Mutations in a nanobody designed against a bacterial HTH arsR-type domain-containing protein

Target, HTH arsR-type domain-containing protein: MANDTFSALADPTRRGILELLAGNPELSATQIYERFDVSPQAISQHLKILRETQLVRVEKRAQQRIYSLNIDPVKELEHWAQAIRQQWDGRLNAMDRVLAEEMAKRKANQANHENKGE

Starting nanobody, numbered sequentially along the chain: EVQLVESGGGLVQPGGSLRLSCAASGRTDSIAMMGWFRQAPGQEREFVALISWFGLTTDYSDSAKGRFTISRDNAKNTVYLQMNSLKPEDTGVYFCAASRKYGSTKYYWGQGTQVTVSS

A model of the two together, with the target as the first chain:
């Protein structure tokens, strides 16, 4: 089974955990599950999936596991989305350039005809 | 404590549009989900739309899909409901809702704003 970023983000509970960690940089598992109306066992499974897909990091401090967001896969997703949007915008901008060139051509023709129509 | 204040309700003709706003104040840093419910006279309060803090998760009732759009502005701690193609069946009091927990069905409630769709 592929463990990719898109699969991990398909689950609304996992997206909620990432939202929480984006606003709260270091949380224990107990602090995380207190923000969800699901069992601690379900949260633990979600955290395992997020760790395996590298969307979160875990650090042992004394007797606790501390979770934090790993921004790197989020940055990669952002770059992917930007690339698609920029390619799409480039096609529309090329069409705008064609229109602007045609309008400039017509404006030049109007300027040439102003003296004749006077 | 979280306080919720709705605005934007009113009277509109069928096919018309309204935009509801809900401003949150108090402990807004603890809000995970915000949304809208509605209640027609003599009926139970029903779910309309819900959105997570960063907007990564949205949910709509079947009657709202395709006609209503929920959005939020975190700088203003405000959630919006854009309602298009309004029908008489949309008439009711619209309540803003907020929850501190993702996936919860327990909410803080606003006082409500009246929406009336009538010719």
């Amino acid at each position: 089974m592929a463990n990719d970023t898109f699969s991990a983000l398909a689950d609304p509970t996992r997206r909620g955990i990432l939202e929480l960690l984006a606003g709260n940089p270091e949380l224990s598992a107990t602090q995380i599950y207190e923000r969800f109306d699901v069992s601690p066992q379900a949260i633990s499974q979600h955290l395992k999936i997020l760790r395996e897909t590298q969307l979160v990091r875990v650090e042992k401090r004394a007797q606790q596991r501390i979770y934090s967001l790993n921004i790197d896969p989020v940055k990669e997703l952002e770059h992917w989305a930007q690339a698609i949007r920029q390619q799409w915008d480039g096609r529309l901008n090329a069409m705008d350039r064609v229109l602007a060139e045609e309008m400039a051509k017509r404006k030049a023709n109007q300027a040439n005809h102003e003296n004749k129509g006077e | 404590e979280v306080q919720l204040v709705e605005s934007g309700g009113g009277l509109v003709q069928p096919g018309g549009s309204l935009r509801l706003s809900c401003a949150a104040s108090g402990r807004t840093d603890s809000i995970a989900m915000m949304g809208w419910f509605r209640q027609a006279p003599g009926q139970e309060r029903e779910f309309v739309a819900l959105i997570s803090w960063f907007g990564l998760t949205t949910d709509y009732s079947d009657s709202a899909k395709g006609r209503f759009t929920i959005s939020r502005d975190n700088a203003k701690n405000t959630v919006y409901l854009q309602m298009n193609s309004l029908k008489p069946e949309d008439t009711g009091v619209y309540f803003c809702a907020a929850s501190r927990k993702y996936g919860s069905t327990k909410y803080y409630w606003g006082q409500g704003t009246q929406v009336t769709v009538s010719s």

All structures and binding effects described here come from computation, and none is an experimental measurement.

1. A32I, in CDR1 of the starting design, is predicted to be damaging. The original alanine makes only marginal contact with target R35, and with isoleucine the nanobody can no longer be placed reliably on the target. A branched side chain may need more room than this position offers. The starting design remains the incumbent, the best design so far.

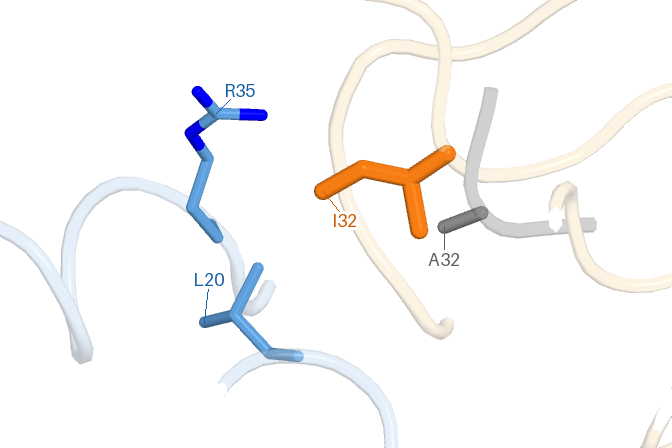
A32I near target L20 and R35, with the old side chain in gray, the new one in orange and target residues in blue. Dashes in these pictures mark polar contacts in a single prediction; the discussion ignores those that don't recur across predictions.

2. The CDR2 mutant S52D is expected to be a weaker binder and is not kept. S52 hydrogen-bonds to E19, which lies on a target helix, whereas the mutant has no dependable binding geometry. Aspartate replaces a hydrogen-bond donor with a negative charge, probably a poor neighbour for the glutamate.

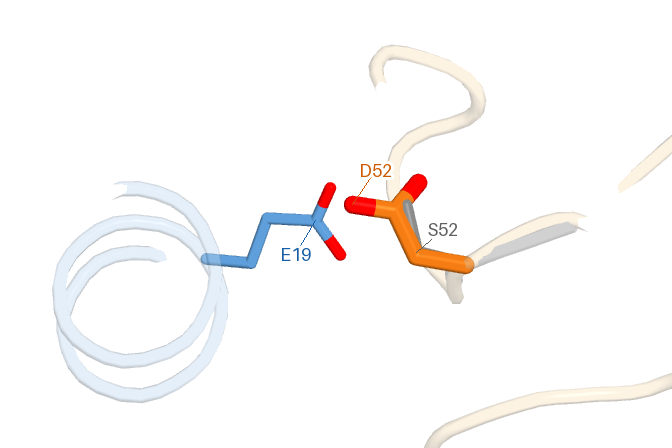
S52D, laid onto the earlier design's pose, with target E19.

3. Also in CDR2, L56H is predicted to be damaging and is set aside. L56 hydrogen-bonds through its backbone to target R15 and E19 and rests its side chain against both. With histidine the arrangement of the complex becomes uncertain. A flat, polar ring may be a poor substitute for leucine against the aliphatic stems of these charged residues.

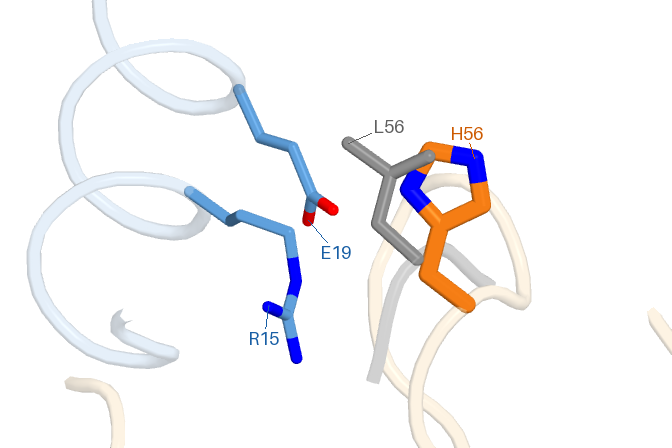
L56H with target R15 and E19.

4. T57E, in CDR2, is predicted to be tolerated, with essentially no change. The threonine hydrogen bond to target R15 gives way to a salt bridge and packing with the same arginine, and binder F54 gains contact with target G23. The charge pair brings no net benefit, perhaps because it barely repays the cost of shedding water. The incumbent keeps T57.

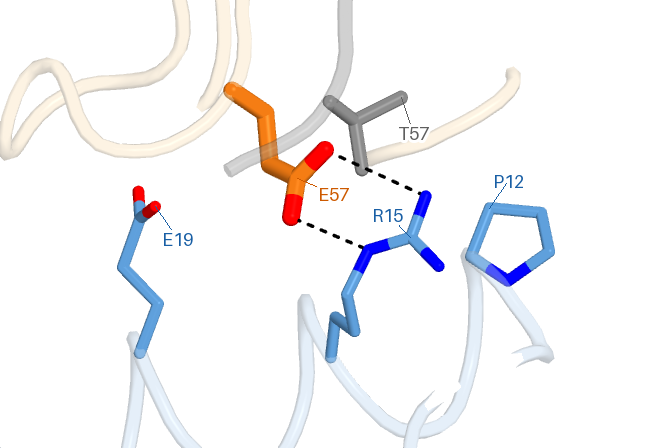
T57E with target P12, R15 and E19.

5. In CDR3, K101D is expected to give a weaker binder and is dropped. K101 lies against target R35 and F36, where a helix runs into a loop, and the mutant yields no trustworthy complex. Aspartate is probably too short to replace the lysine's hydrocarbon chain, and it brings negative charge near target E34 and D37.

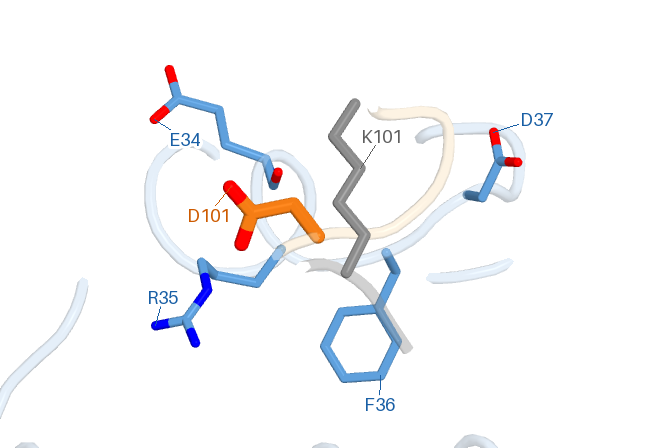
K101D, laid onto the earlier design's pose, with target E34, R35, F36 and D37.

6. L56Y is predicted to be damaging, so the incumbent is unchanged. The leucine's contacts with target R15 and E19 give way to an unresolved binding mode. Tyrosine offers ample surface for packing, but like histidine it is rigid and planar, which suggests that shape matters here.

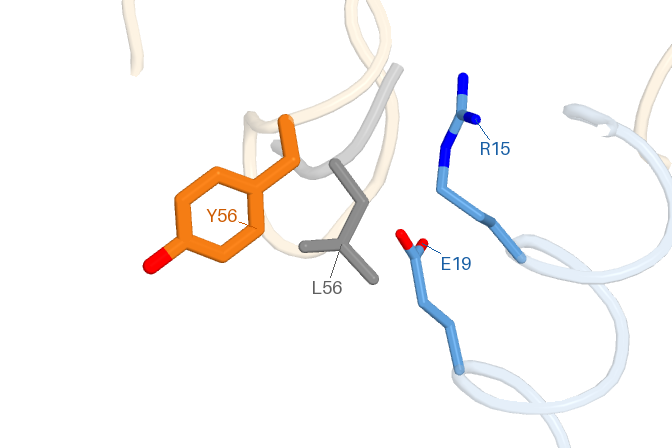
L56Y with target R15 and E19.

7. A weaker binder is expected from the CDR3 mutation Y102K, which is not retained. Y102 bridges two parts of the target: it packs against G16 and F36, hydrogen-bonds to E19, and pairs its backbone with those of R35 and D37. The lysine mutant cannot be positioned with confidence. Although lysine could in principle pair with E19, it probably cannot fill the space the ring occupies.

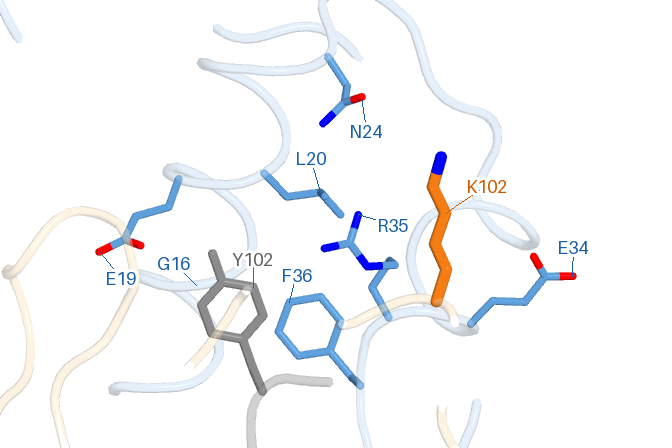
Y102K, laid onto the earlier design's pose, with target G16, E19, L20, N24, E34, R35 and F36.

8. T57I is predicted to be advantageous. The hydrogen bond from T57 to target R15 is lost, and isoleucine packs against target P12 instead. It keeps the branched shape of threonine while presenting a nonpolar surface to the proline ring. Given the neutral result for glutamate, covering P12 seems more valuable than a polar link to R15. This mutant becomes the incumbent.

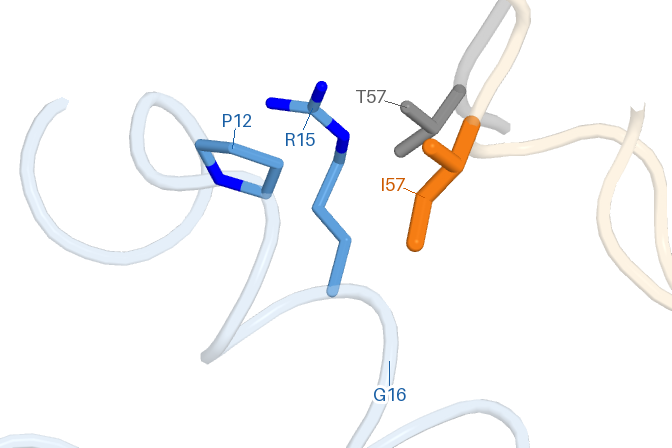
T57I with target P12, R15 and G16.

9. Added to the T57I incumbent, the CDR3 mutation T105F is predicted to be damaging and is discarded. T105 only grazes target D37, yet phenylalanine leaves the complex poorly defined. So slight a contact does not explain the result, though a large nonpolar ring might disturb the shape of CDR3.

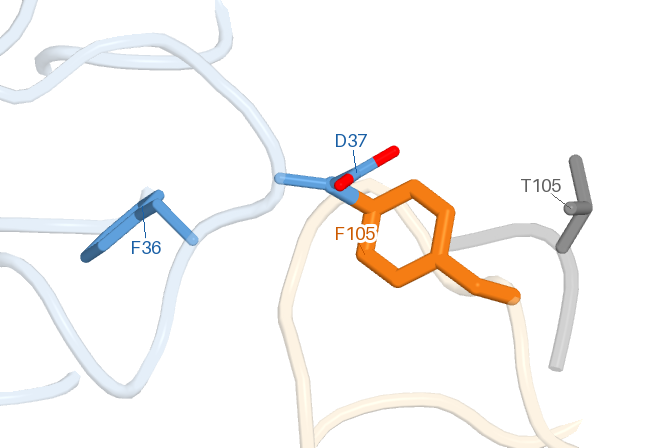
T105F with target F36 and D37.

10. The S52R mutant is expected to be a much weaker binder and is not taken forward. The serine hydrogen bond to target E19 is not replaced by any credible salt bridge, because no reliable complex emerges. With both charges now unfavourable here, the likely requirement is a small donor that fits where the CDR2 backbone gathers around E19.

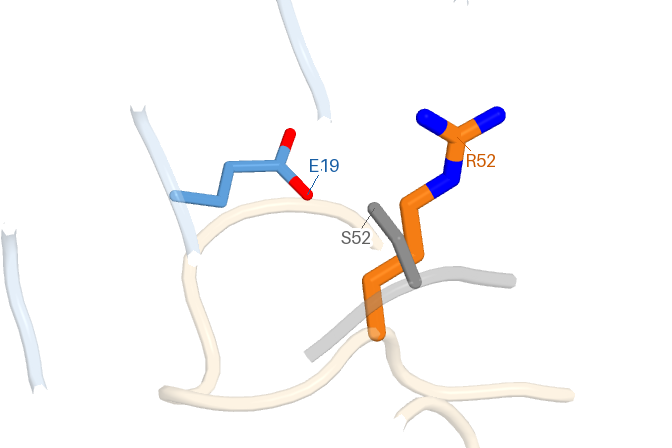
S52R with target E19.

11. In CDR1, S30R is predicted to be tolerated, leaving binding about the same. The backbone hydrogen bond to target R35 survives, and the new arginine packs against R35 while bringing two positive charges close together. The added contact and the repulsion may cancel. The incumbent retains S30.

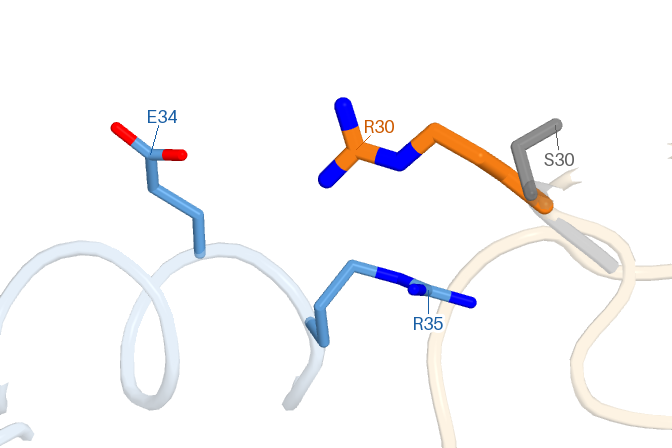
S30R with target E34 and R35.

12. L56G is expected to produce a weaker binder and is not adopted. Glycine could still offer the backbone hydrogen bonds that L56 makes to target R15 and E19, but the mutant has no settled placement. The leucine side chain therefore appears to matter, through its packing or by restraining the loop.

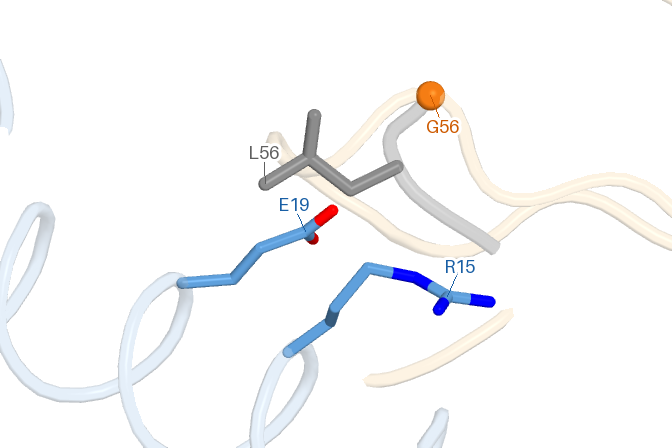
L56G, laid onto the earlier design's pose, with target R15 and E19.

13. L56Q is predicted to be severely damaging, and leucine stays. Where L56 lies against target R15 and E19, the mutant gives no contacts that can be trusted. Glutamine is close to leucine in size but unbranched near its backbone and polar at its tip, so similar bulk alone appears insufficient.

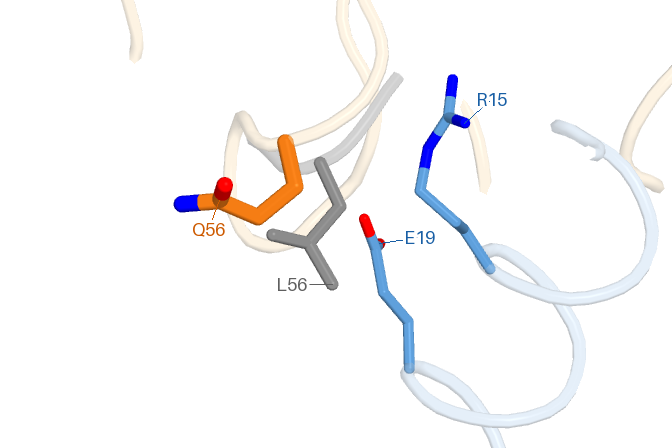
L56Q with target R15 and E19.

14. K101Q is expected to be a far weaker binder and is left behind. The lysine's packing against target R35 and F36 is replaced by an uncertain binding mode. Since a neutral residue also does poorly, repulsion cannot be the whole account of K101D. Both mutations shorten the side chain and remove its positive charge, and either loss could matter.

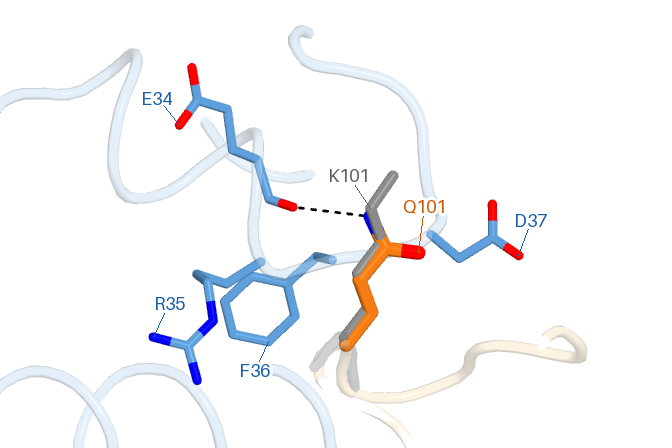
K101Q with target E34, R35, F36 and D37.

15. For A32Y, the predicted effect is strongly damaging, so the incumbent stands. Alanine scarcely reaches target R35, and the tyrosine mutant has no convincing fit to the target. Together with A32I, this suggests that the sparse contact at position 32 reflects a need for a small residue rather than room to grow.

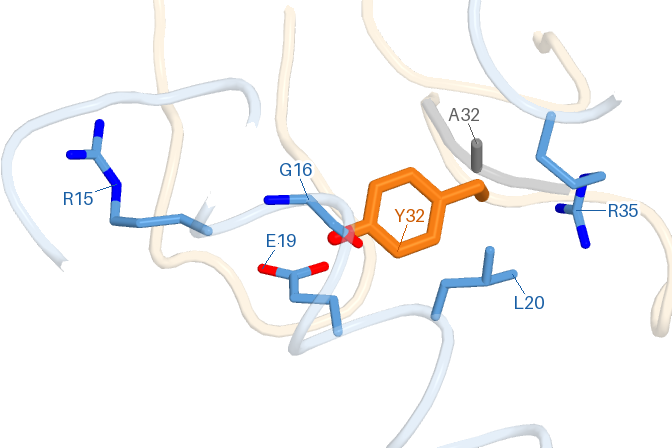
A32Y, laid onto the earlier design's pose, with target R15, G16, E19, L20 and R35.

16. A much weaker binder is expected from S52Y, and it is not kept. Tyrosine has a hydroxyl like the serine that bonds to target E19, but carries it much farther from the backbone, and the complex becomes ill-defined. All three replacements at this position are larger than serine, consistent with a tight space.

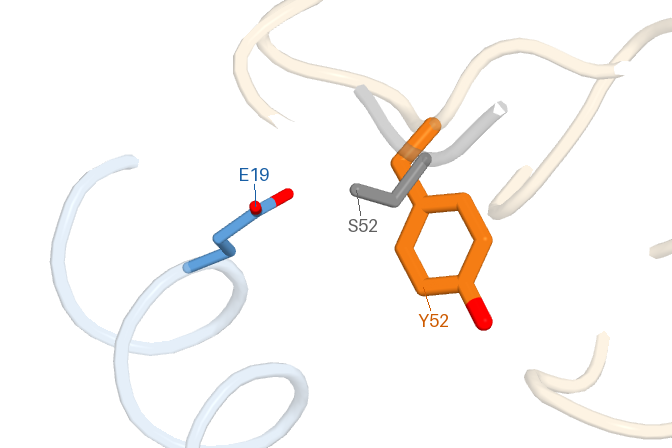
S52Y with target E19.

17. G103M, in CDR3, is predicted to be highly advantageous. Glycine only brushes target D37, whereas methionine packs against target P12 on the helix and V38 in the loop. Its flexible, nonpolar side chain plausibly covers a hydrophobic patch that glycine leaves open. Elsewhere, binder K101 gains contact with target D37, and binder Y102 gains packing and a hydrogen bond with target E19, while binder L56 stops packing against target R15. The mutant, carrying T57I and G103M, becomes the incumbent.

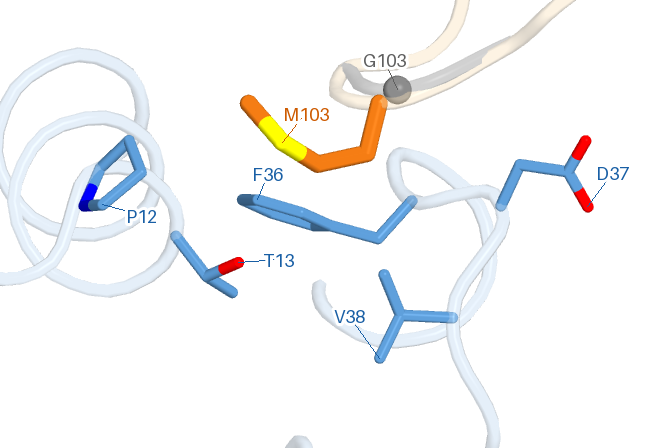
G103M with target P12, T13, F36, D37 and V38.

18. On this incumbent, L56R is predicted to be severely damaging and is dropped. L56 here packs against target E19 and keeps its backbone bonds to R15 and E19, while the mutant cannot be placed with any assurance. Arginine might attract E19 but would also approach the like-charged R15. As with the other substitutions, losing a compact nonpolar side chain may be the main cost.

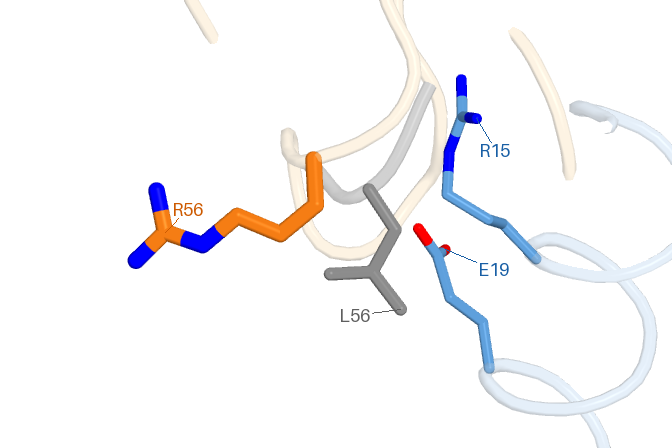
L56R with target R15 and E19.

19. The CDR2 mutant F54L is expected to be a stronger binder. Leucine preserves both the backbone hydrogen bond and the packing that phenylalanine makes with target E19. The gains lie with its neighbours: binder W53 now packs against target E19 and G23, and binder L56 recovers its packing against target R15. The smaller side chain may let CDR2 settle more closely on the helix. This mutant becomes the incumbent.

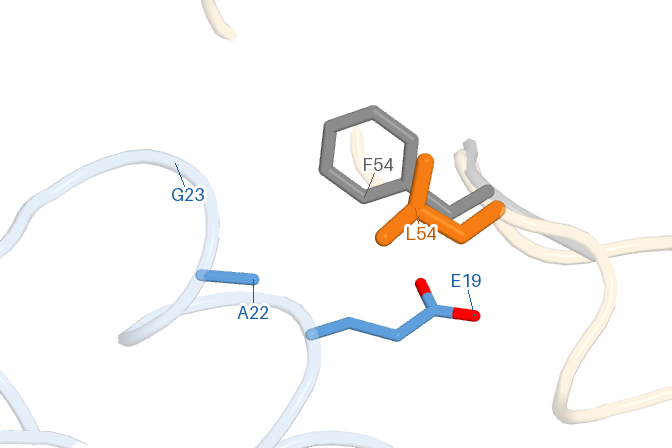
F54L with target E19, A22 and G23.

The best design overall carries F54L, T57I and G103M. It has a confidently modelled interface and is predicted to bind far more strongly than the starting nanobody.

Final sequence: EVQLVESGGGLVQPGGSLRLSCAASGRTDSIAMMGWFRQAPGQEREFVALISWLGLITDYSDSAKGRFTISRDNAKNTVYLQMNSLKPEDTGVYFCAASRKYMSTKYYWGQGTQVTVSS

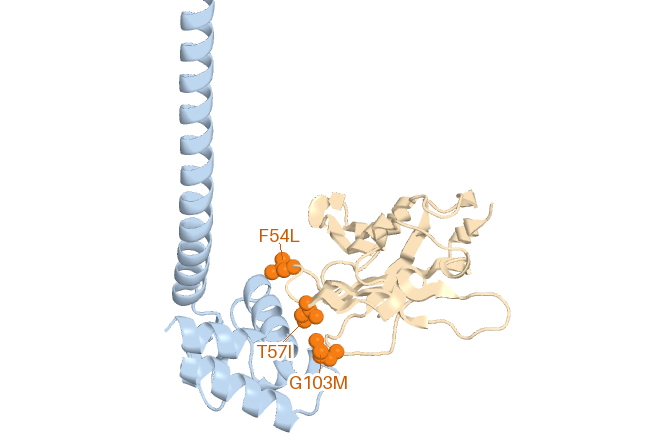
The final complex, with the target in pale blue, the binder in pale orange and the side chains that differ from the start as orange spheres.

The predictions favor a binder that holds target E19 with CDR2 and the R35 to V38 stretch with CDR3. E19 takes hydrogen bonds from binder S52 and Y102 and from the backbone of binder residues 53 to 56. This arrangement appears to need a small hydroxyl side chain at 52 and leucine at 56, and it prefers leucine to phenylalanine at 54. Binder Y102 supplies a ring against target G16, E19 and F36, and binder K101 a long, positively charged side chain along R35 and F36. Target R35 also bonds to the backbone of binder residues 30, 100 and 102.

The largest predicted gain comes from methionine at binder position 103, which covers target P12 and V38, and isoleucine at 57 adds further nonpolar contact with P12. New charges bring no predicted benefit, even when glutamate at 57 forms a salt bridge. The predictions argue against enlarging binder A32 or S52, placing a large ring at 105, shortening or neutralizing K101, exchanging Y102 for lysine, and replacing L56 with glycine or an aromatic, polar or charged residue.